# Remodelling a nanobody against a bacterial PAS fold-4 domain

The surface covered by the nanobody consisted of one face of a helix and the loops beside it, where nonpolar side chains lay among charged ones. It belonged to a bacterial PAS fold-4 domain-containing protein, of which the sequence below may be a single domain. Every structure and binding outcome described here was computed, and none came from experiment.

Target: MVDEVTLRAVLDSLPEEIVLVGPDHVIRYMNRFAKEQYAKEGGEALVGRSIFDCHNERSCALIREAWARLVAGEDETLMSENEKRRLYLRAVRDPQGRLLGYYEWYERLTPRGQPPASPEGGPKAL

Starting nanobody: QVQLVESGGGLVQAGGSLRLSCAASGSISDPVSLGWYRQAPGKERELVAAIILEVDILYADSVKGRFTISRDNAKNTVYLQMNSLKPEDTAVYYCNFGLLAKDGGIPYVAQYWGKGTPVTVSS

Backbone model:
Amino acid sequence: MVDEVTLRAVLDSLPEEIVLVGPDHVIRYMNRFAKEQYAKEGGEALVGRSIFDCHNERSCALIREAWARLVAGEDETLMSENEKRRLYLRAVRDPQGRLLGYYEWYERLTPRGQPPASPEGGPKAL
Amino acid sequence: QVQLVESGGGLVQAGGSLRLSCAASGSISDPVSLGWYRQAPGKERELVAAIILEVDILYADSVKGRFTISRDNAKNTVYLQMNSLKPEDTAVYYCNFGLLAKDGGIPYVAQYWGKGTPVTVSS
């Protein structure tokens, strides 16, 4: 069985932000990449705040709409899309299938040599 | 412990209507969702309609314009009005409530299911 320290190190090694949000919409966890990405907004101090206090009204509406589909049973819901990326909300479920919350996940569609403009961990080669 | 009891299913001719009811017994606190799912023989259970509290009402594409979900907060009851029924609506219909709960301090959505009410639409 892998220990929690090693699992956290895996999450911290991702070149993507991971922000875990509970079913009450409270931020529960941020990996190292996310804490660095949002250092000016508070970094780790964002843990315990409502995700809706950290987004504009349009983004909050998209999160609510995607959340509704996760509650209804989907494991992944497209929130938004442009020619550079797709942004999903993904469910976090335990082994019994209980919904523990969600996180955002980006799928980059970036043309060769053009990184996304959003606060991500940098460009990926295609 | 929450128990859900569906009623209103049965046999109906194509083009007809049915109204399903789901009554909850026991303590209801912190609802997240109230909805209806269905499962036809040999198929996976699918969403029909759900009220996601504070957010929206969802409908499967196959039922939009024909089915209407509603609730009666005073009676902890959810309804599904099914109009213009088609043979492909034949299934067992399940009520589902999602309630916010905690296990060891960890929040999650607890799912409660009814036993199902059969609906048969004959051509």

Residues are numbered sequentially along each chain, without an antibody numbering scheme. At the start, the nanobody's CDR2 and framework residues Tyr37 and Leu47 lay against the target helix, while CDR3 reached the loops. All substitutions were made in the nanobody, and each trial was compared with the parent sequence, meaning the best design up to that point.

## Trial 1: L53E+D103R+P107L

Leu53 in CDR2 had no lasting contact with the target. In CDR3, Asp103 formed a salt bridge with target Arg98, and Pro107 rested on target Pro23.

The predicted effect was favorable for binding, and the variant became the parent sequence. Glu53 lay against target His25 and hydrogen-bonded to it and to Trp67, while Leu107 reached both Pro23 and Asp24. These gains probably outweighed placing Arg103 near the positive Arg98 and losing the contact between nanobody Val55 and target Arg64, although no substitution could be credited individually.

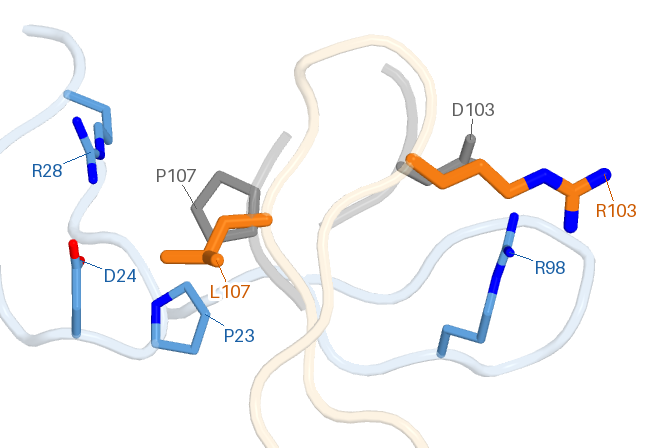
P107L and D103R near target Pro23, Asp24, Arg28 and Arg98, with old side chains in gray, new ones in orange and target residues in blue. Throughout, dashed lines are the polar contacts of just the one model drawn; the description keeps to bonds found in a majority of the models.

## Trial 2: V109I

Val109 in CDR3 touched target Trp67 and Leu99, and its backbone hydrogen-bonded to that of Leu99.

The substitution was predicted to help binding and was carried forward. Ile109 kept these interactions and also reached target Pro23 and Val71. Its extra carbon probably filled this hydrophobic hollow more completely, even though nanobody Val32 left Val71 and Glu53 retained only its hydrogen bonds.

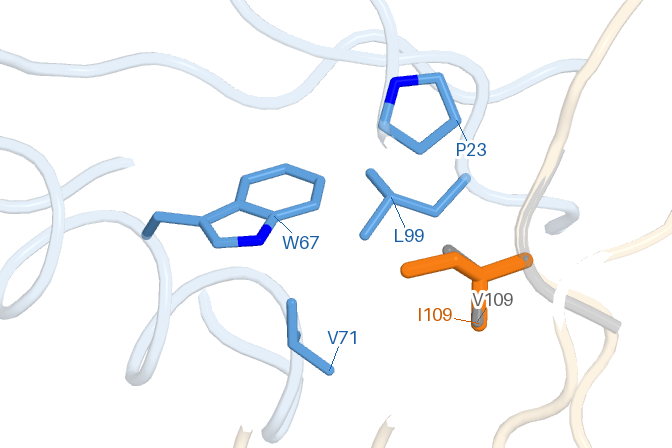
V109I among target Pro23, Trp67, Val71 and Leu99.

## Trial 3: G98A

Nanobody Gly98, in CDR3, made no consistent contact with the target.

The modelled grip of the G98A variant loosened sharply, and the parent sequence was kept. Ala98 only grazed target Val71, but nanobody Ile109 lost Val71, Tyr108 lost target Leu100, and Asp56 moved from target Ala68 to Arg64. Glu53 settled back against His25. The loop may have needed glycine's small size or backbone freedom to seat its other residues.

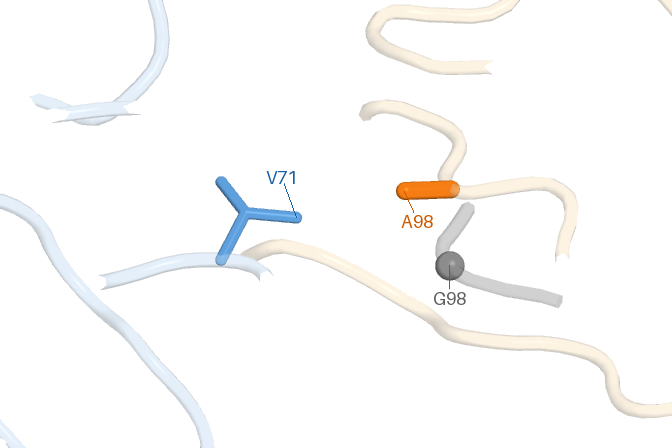
G98A beside target Val71.

## Trial 4: L58K

Leu58 in CDR2 lay against Ala68 and Arg69 of the target helix.

The computed effect was strongly unfavorable for binding, so L58K was dropped. Lys58 kept only Ala68. Nanobody Tyr37 and Leu47 both left target Ala72, breaking the hydrogen bond from Tyr37 to its backbone, and renewed packing of Glu53 against His25 did not compensate. A positive charge near Arg69 probably unsettled this end of the interface.

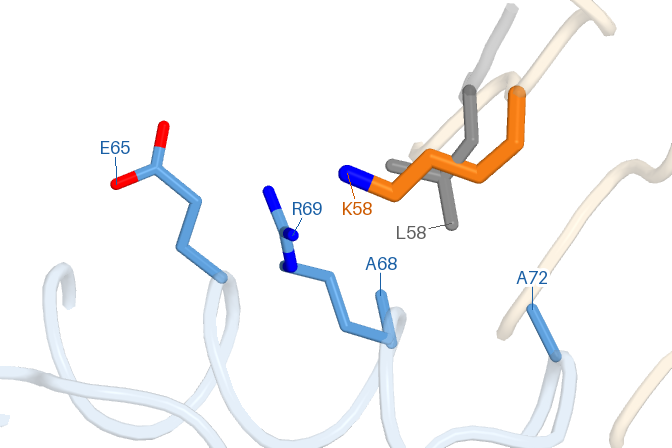
L58K beside target Glu65, Ala68, Arg69 and Ala72.

## Trial 5: R103P

Arg103 in CDR3 sat near target Arg98, bringing two positive charges together.

Proline here was predicted to hurt binding and was not retained. Pro103 removed the like-charge pairing but made no lasting target contact. The contacts did not explain the result, though proline may have restricted the loop's backbone.

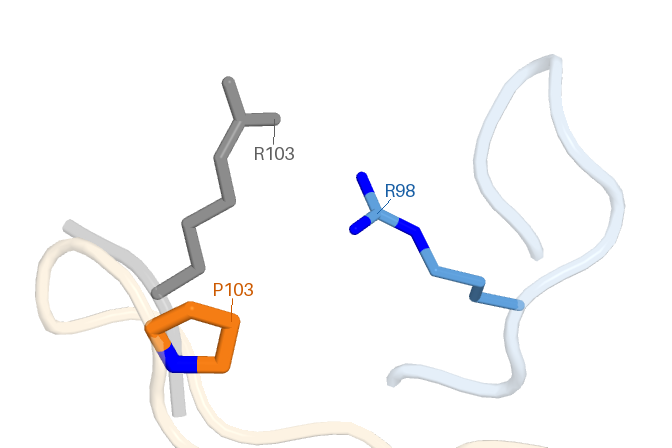
R103P near target Arg98.

## Trial 6: Y108R

Tyr108 in CDR3 rested against target Arg98 and Leu100.

The predicted grip of the Y108R variant loosened, leaving the parent sequence unchanged. Arg108 kept both contacts and formed a salt bridge with target Asp94. However, it also brought positive charge close to Arg98, and nanobody Ile109 lost target Val71. These costs apparently exceeded the value of the salt bridge.

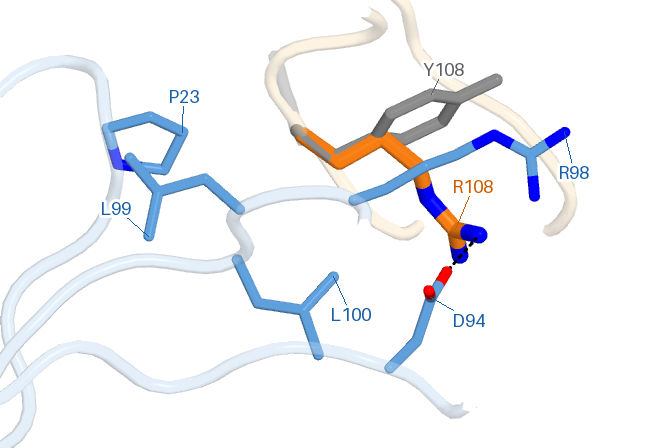
Y108R near target Asp94, Arg98 and Leu100.

## Trial 7: Y108I

The same Tyr108, lying over target Arg98 and Leu100, was replaced by a branched aliphatic residue.

The modelled effect was unfavorable for binding, and tyrosine stayed. Ile108 touched the same target residues, so the contacts alone offered no explanation. Tyrosine's flat ring may have fitted better along the arginine side chain.

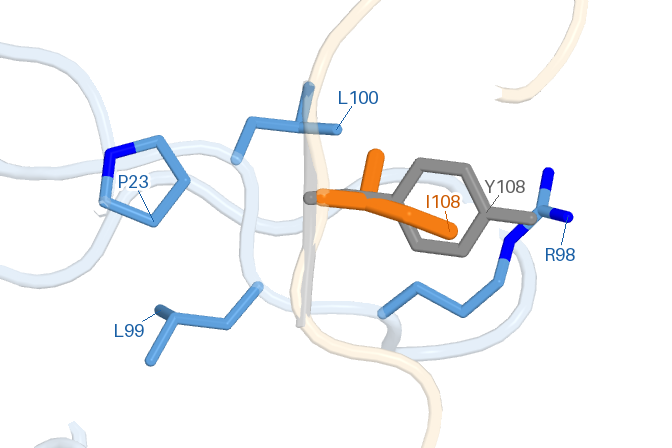
Y108I near target Arg98, Leu99 and Leu100.

## Trial 8: I52L+I109S

Ile52 in CDR2 touched target Ala68 and Val71. Ile109 occupied the hollow formed by target Pro23, Trp67, Val71 and Leu99.

The pair was predicted to hurt binding severely and was discarded. Ser109 kept the backbone hydrogen bond to Leu99 but packed only against Trp67. The nanobody changed position: Leu52 met target Arg64 and Trp67, Tyr37 and Leu47 slid from target Ala72 to Ala68, and Glu53 lost its hydrogen bond to His25. Emptying the hollow was a plausible cause, but I52L may also have contributed.

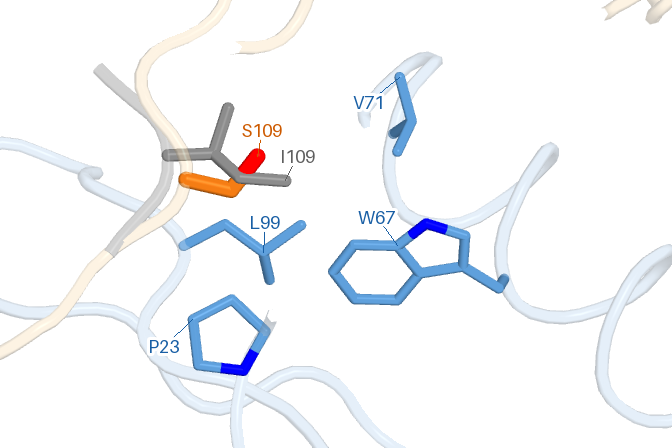
I109S among target Pro23, Trp67, Val71 and Leu99.

## Trial 9: Y108V+Q111V

In CDR3, Tyr108 covered target Arg98 and Leu100, while Gln111 only brushed target Val71.

The computed grip of this variant loosened, and neither substitution was kept. Val108 retained tyrosine's partners, Val111 grazed target Gly97, and nanobody Arg103 came to rest against Arg98. Glu53 lost its hydrogen bond to target His25. That loss or the missing aromatic ring could have accounted for the decline.

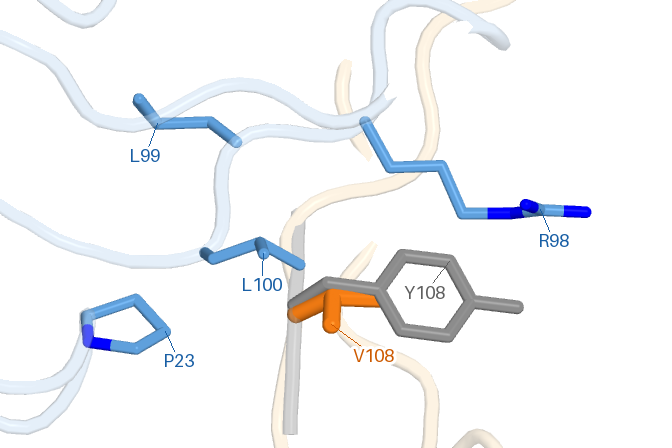
Y108V near target Arg98, Leu99 and Leu100.

## Trial 10: E53M+L58I+Y108E

Nanobody Glu53 hydrogen-bonded to target His25 and Trp67, Leu58 touched Ala68 and Arg69, and Tyr108 touched Arg98 and Leu100.

The predicted effect was highly unfavorable for binding, and the parent sequence stood. Ile58 preserved leucine's contacts, but Met53 no longer engaged the target and nanobody Asp56 left target Ala68. Glu108 formed a salt bridge with Arg98 while losing Leu100 and approaching the negative Asp94. The lost hydrogen bonds and mixed charges probably both mattered, though their shares could not be separated.

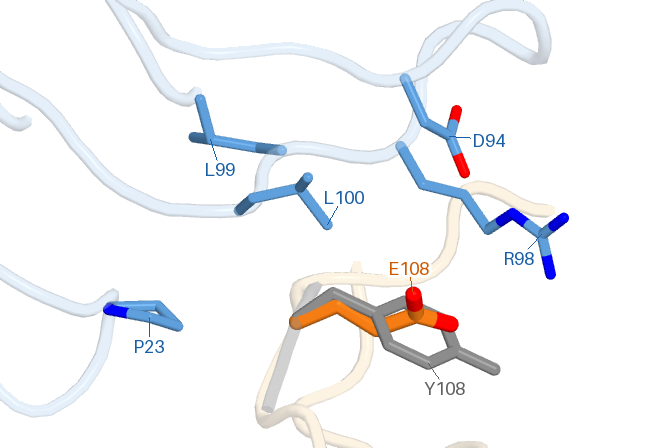
Y108E near target Asp94, Arg98 and Leu100.

## Trial 11: Y108W

Tyr108, in contact with target Arg98 and Leu100, was exchanged for a larger aromatic residue.

Tryptophan was predicted to hurt binding and was not adopted. Trp108 kept both partners, and nanobody Arg103 moved away from Arg98, so the contacts showed no obvious defect. With arginine and isoleucine also faring worse, the site seemed to prefer tyrosine's particular shape or hydroxyl group.

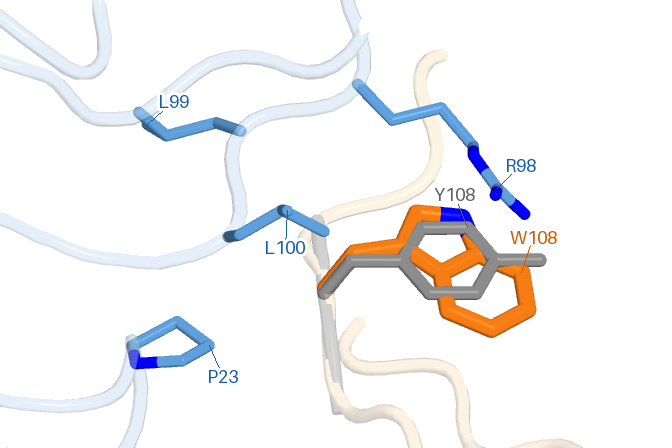
Y108W near target Arg98, Leu99 and Leu100.

## Trial 12: S33R+Y108W+I109F

Ser33 in CDR1 lightly touched target Val71. Tyr108 lay over target Arg98 and Leu100, and Ile109 filled the neighboring hollow.

The modelled grip loosened greatly, and the variant was set aside. Arg33 met target Ala68, Trp108 kept tyrosine's partners, and Phe109 lost Pro23 while retaining Trp67, Val71, Leu99 and the backbone hydrogen bond. Since Y108W alone had cost less, S33R, I109F or both probably added to the penalty, perhaps through crowding.

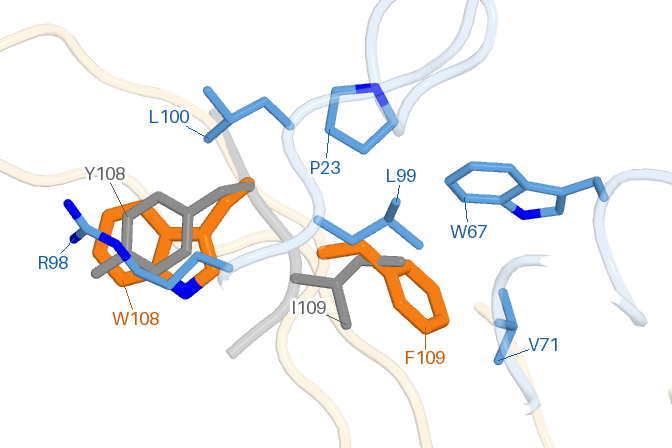
I109F and Y108W near target Pro23, Trp67, Val71, Arg98, Leu99 and Leu100.

## Trial 13: V55I+D56V

In CDR2, Val55 had no persistent target contact, and Asp56 touched target Ala68.

The computed effect was favorable for binding, and this variant became the parent sequence. Ile55 reached target Arg64, Val56 spanned Arg64, Glu65 and Ala68, and nanobody Glu53 again lay against His25. The pair probably covered more of the helix, including the hydrocarbon portions of its charged side chains, while removing a negative charge near Glu65. Neither substitution was tested alone.

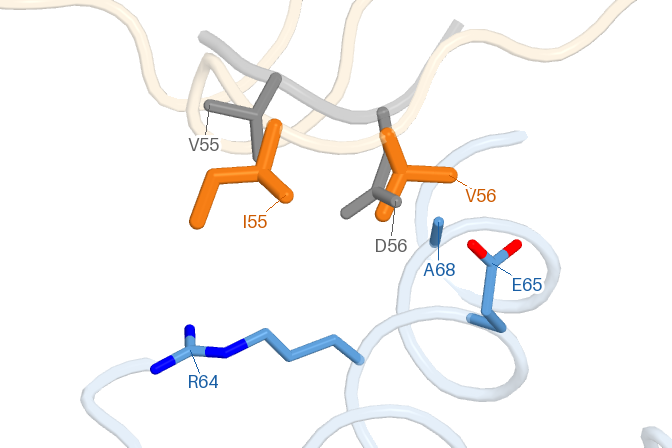
D56V and V55I beside target Arg64, Glu65 and Ala68.

## Trial 14: I52V+V56K+Y108W

Nanobody Ile52 touched target Ala68 and Val71, and Val56 touched Arg64, Glu65 and Ala68. In this parent sequence, Tyr108 contacted only target Arg98.

The combination was predicted to hurt binding badly and was not carried forward. Val52 kept isoleucine's partners, Trp108 touched both Arg98 and target Leu100, and nanobody Arg103 drew away from Arg98. Lys56 formed a salt bridge with Glu65 but lost Arg64. Thinner packing against the helix may have compounded the cost seen earlier for Y108W.

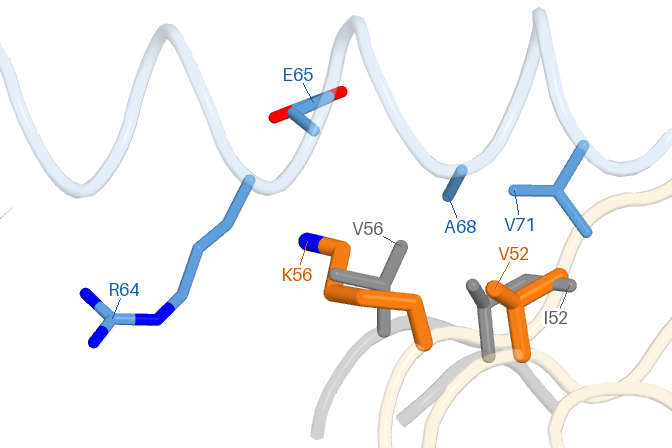
V56K and I52V beside target Arg64, Glu65, Ala68 and Val71.

## Trial 15: L58F+L100F

Leu58 lay against target Ala68 and Arg69, and the nanobody's own Leu100, in CDR3, touched target Pro23.

The predicted grip of this variant loosened, so both leucines were kept. Phe58 extended to target Ala72 and Phe100 to Asp24. Meanwhile nanobody Leu47 lost Ala72, Val56 lost Glu65 and Ile109 lost Val71. One or both rings apparently gained contact by displacing their neighbors.

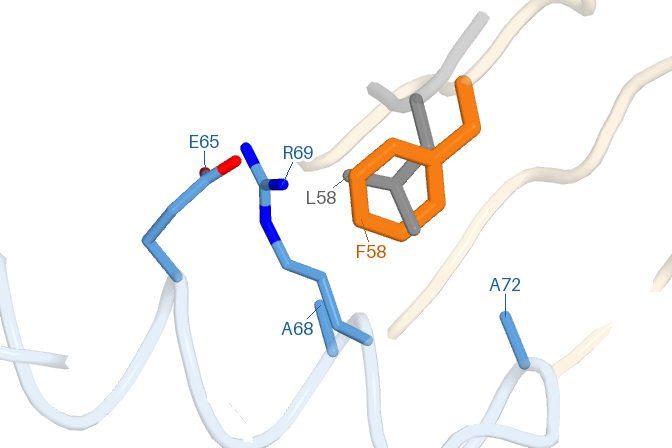
L58F beside target Glu65, Ala68, Arg69 and Ala72.

## What the predictions favored

The best design came from trial 13 and carried L53E+V55I+D56V+D103R+P107L+V109I. It was predicted to bind far better than the starting nanobody, and its interface was modelled with confidence.

Final nanobody: QVQLVESGGGLVQAGGSLRLSCAASGSISDPVSLGWYRQAPGKERELVAAIIEEIVILYADSVKGRFTISRDNAKNTVYLQMNSLKPEDTAVYYCNFGLLAKRGGILYIAQYWGKGTPVTVSS

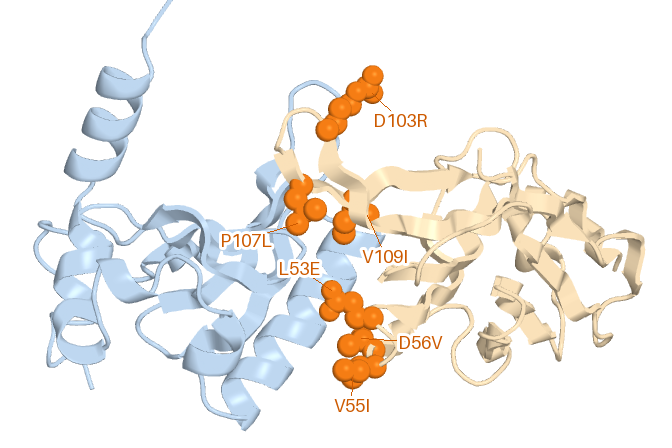
The final complex, with the target in pale blue, the nanobody in pale orange and side chains that differ from the start as orange spheres.

The predictions favored medium-sized aliphatic side chains over much of this surface. The clearest case was nanobody Ile109, which filled the hollow between target Pro23, Trp67, Val71 and Leu99 while hydrogen-bonding to the Leu99 backbone. Nanobody Ile52, Ile55, Val56 and Leu58 covered the helix, Leu47 met target Ala72, and Leu100 and Leu107 rested on target Pro23.

The favored design placed polar groups at particular points, with nanobody Glu53 hydrogen-bonded to target His25 and Trp67, and Tyr37 to the Ala72 backbone. In CDR3, the predictions preferred tyrosine at 108, against target Arg98, to every alternative tried, along with glycine over alanine at 98 and arginine over proline at 103.

They disfavored lysine at nanobody position 58, as well as combinations containing serine at 109 or phenylalanine at 58, 100 or 109. Every variant that introduced a salt bridge, whether from position 56 or 108, was predicted to bind less well, suggesting that a charge pair on this surface was a poor exchange for close packing.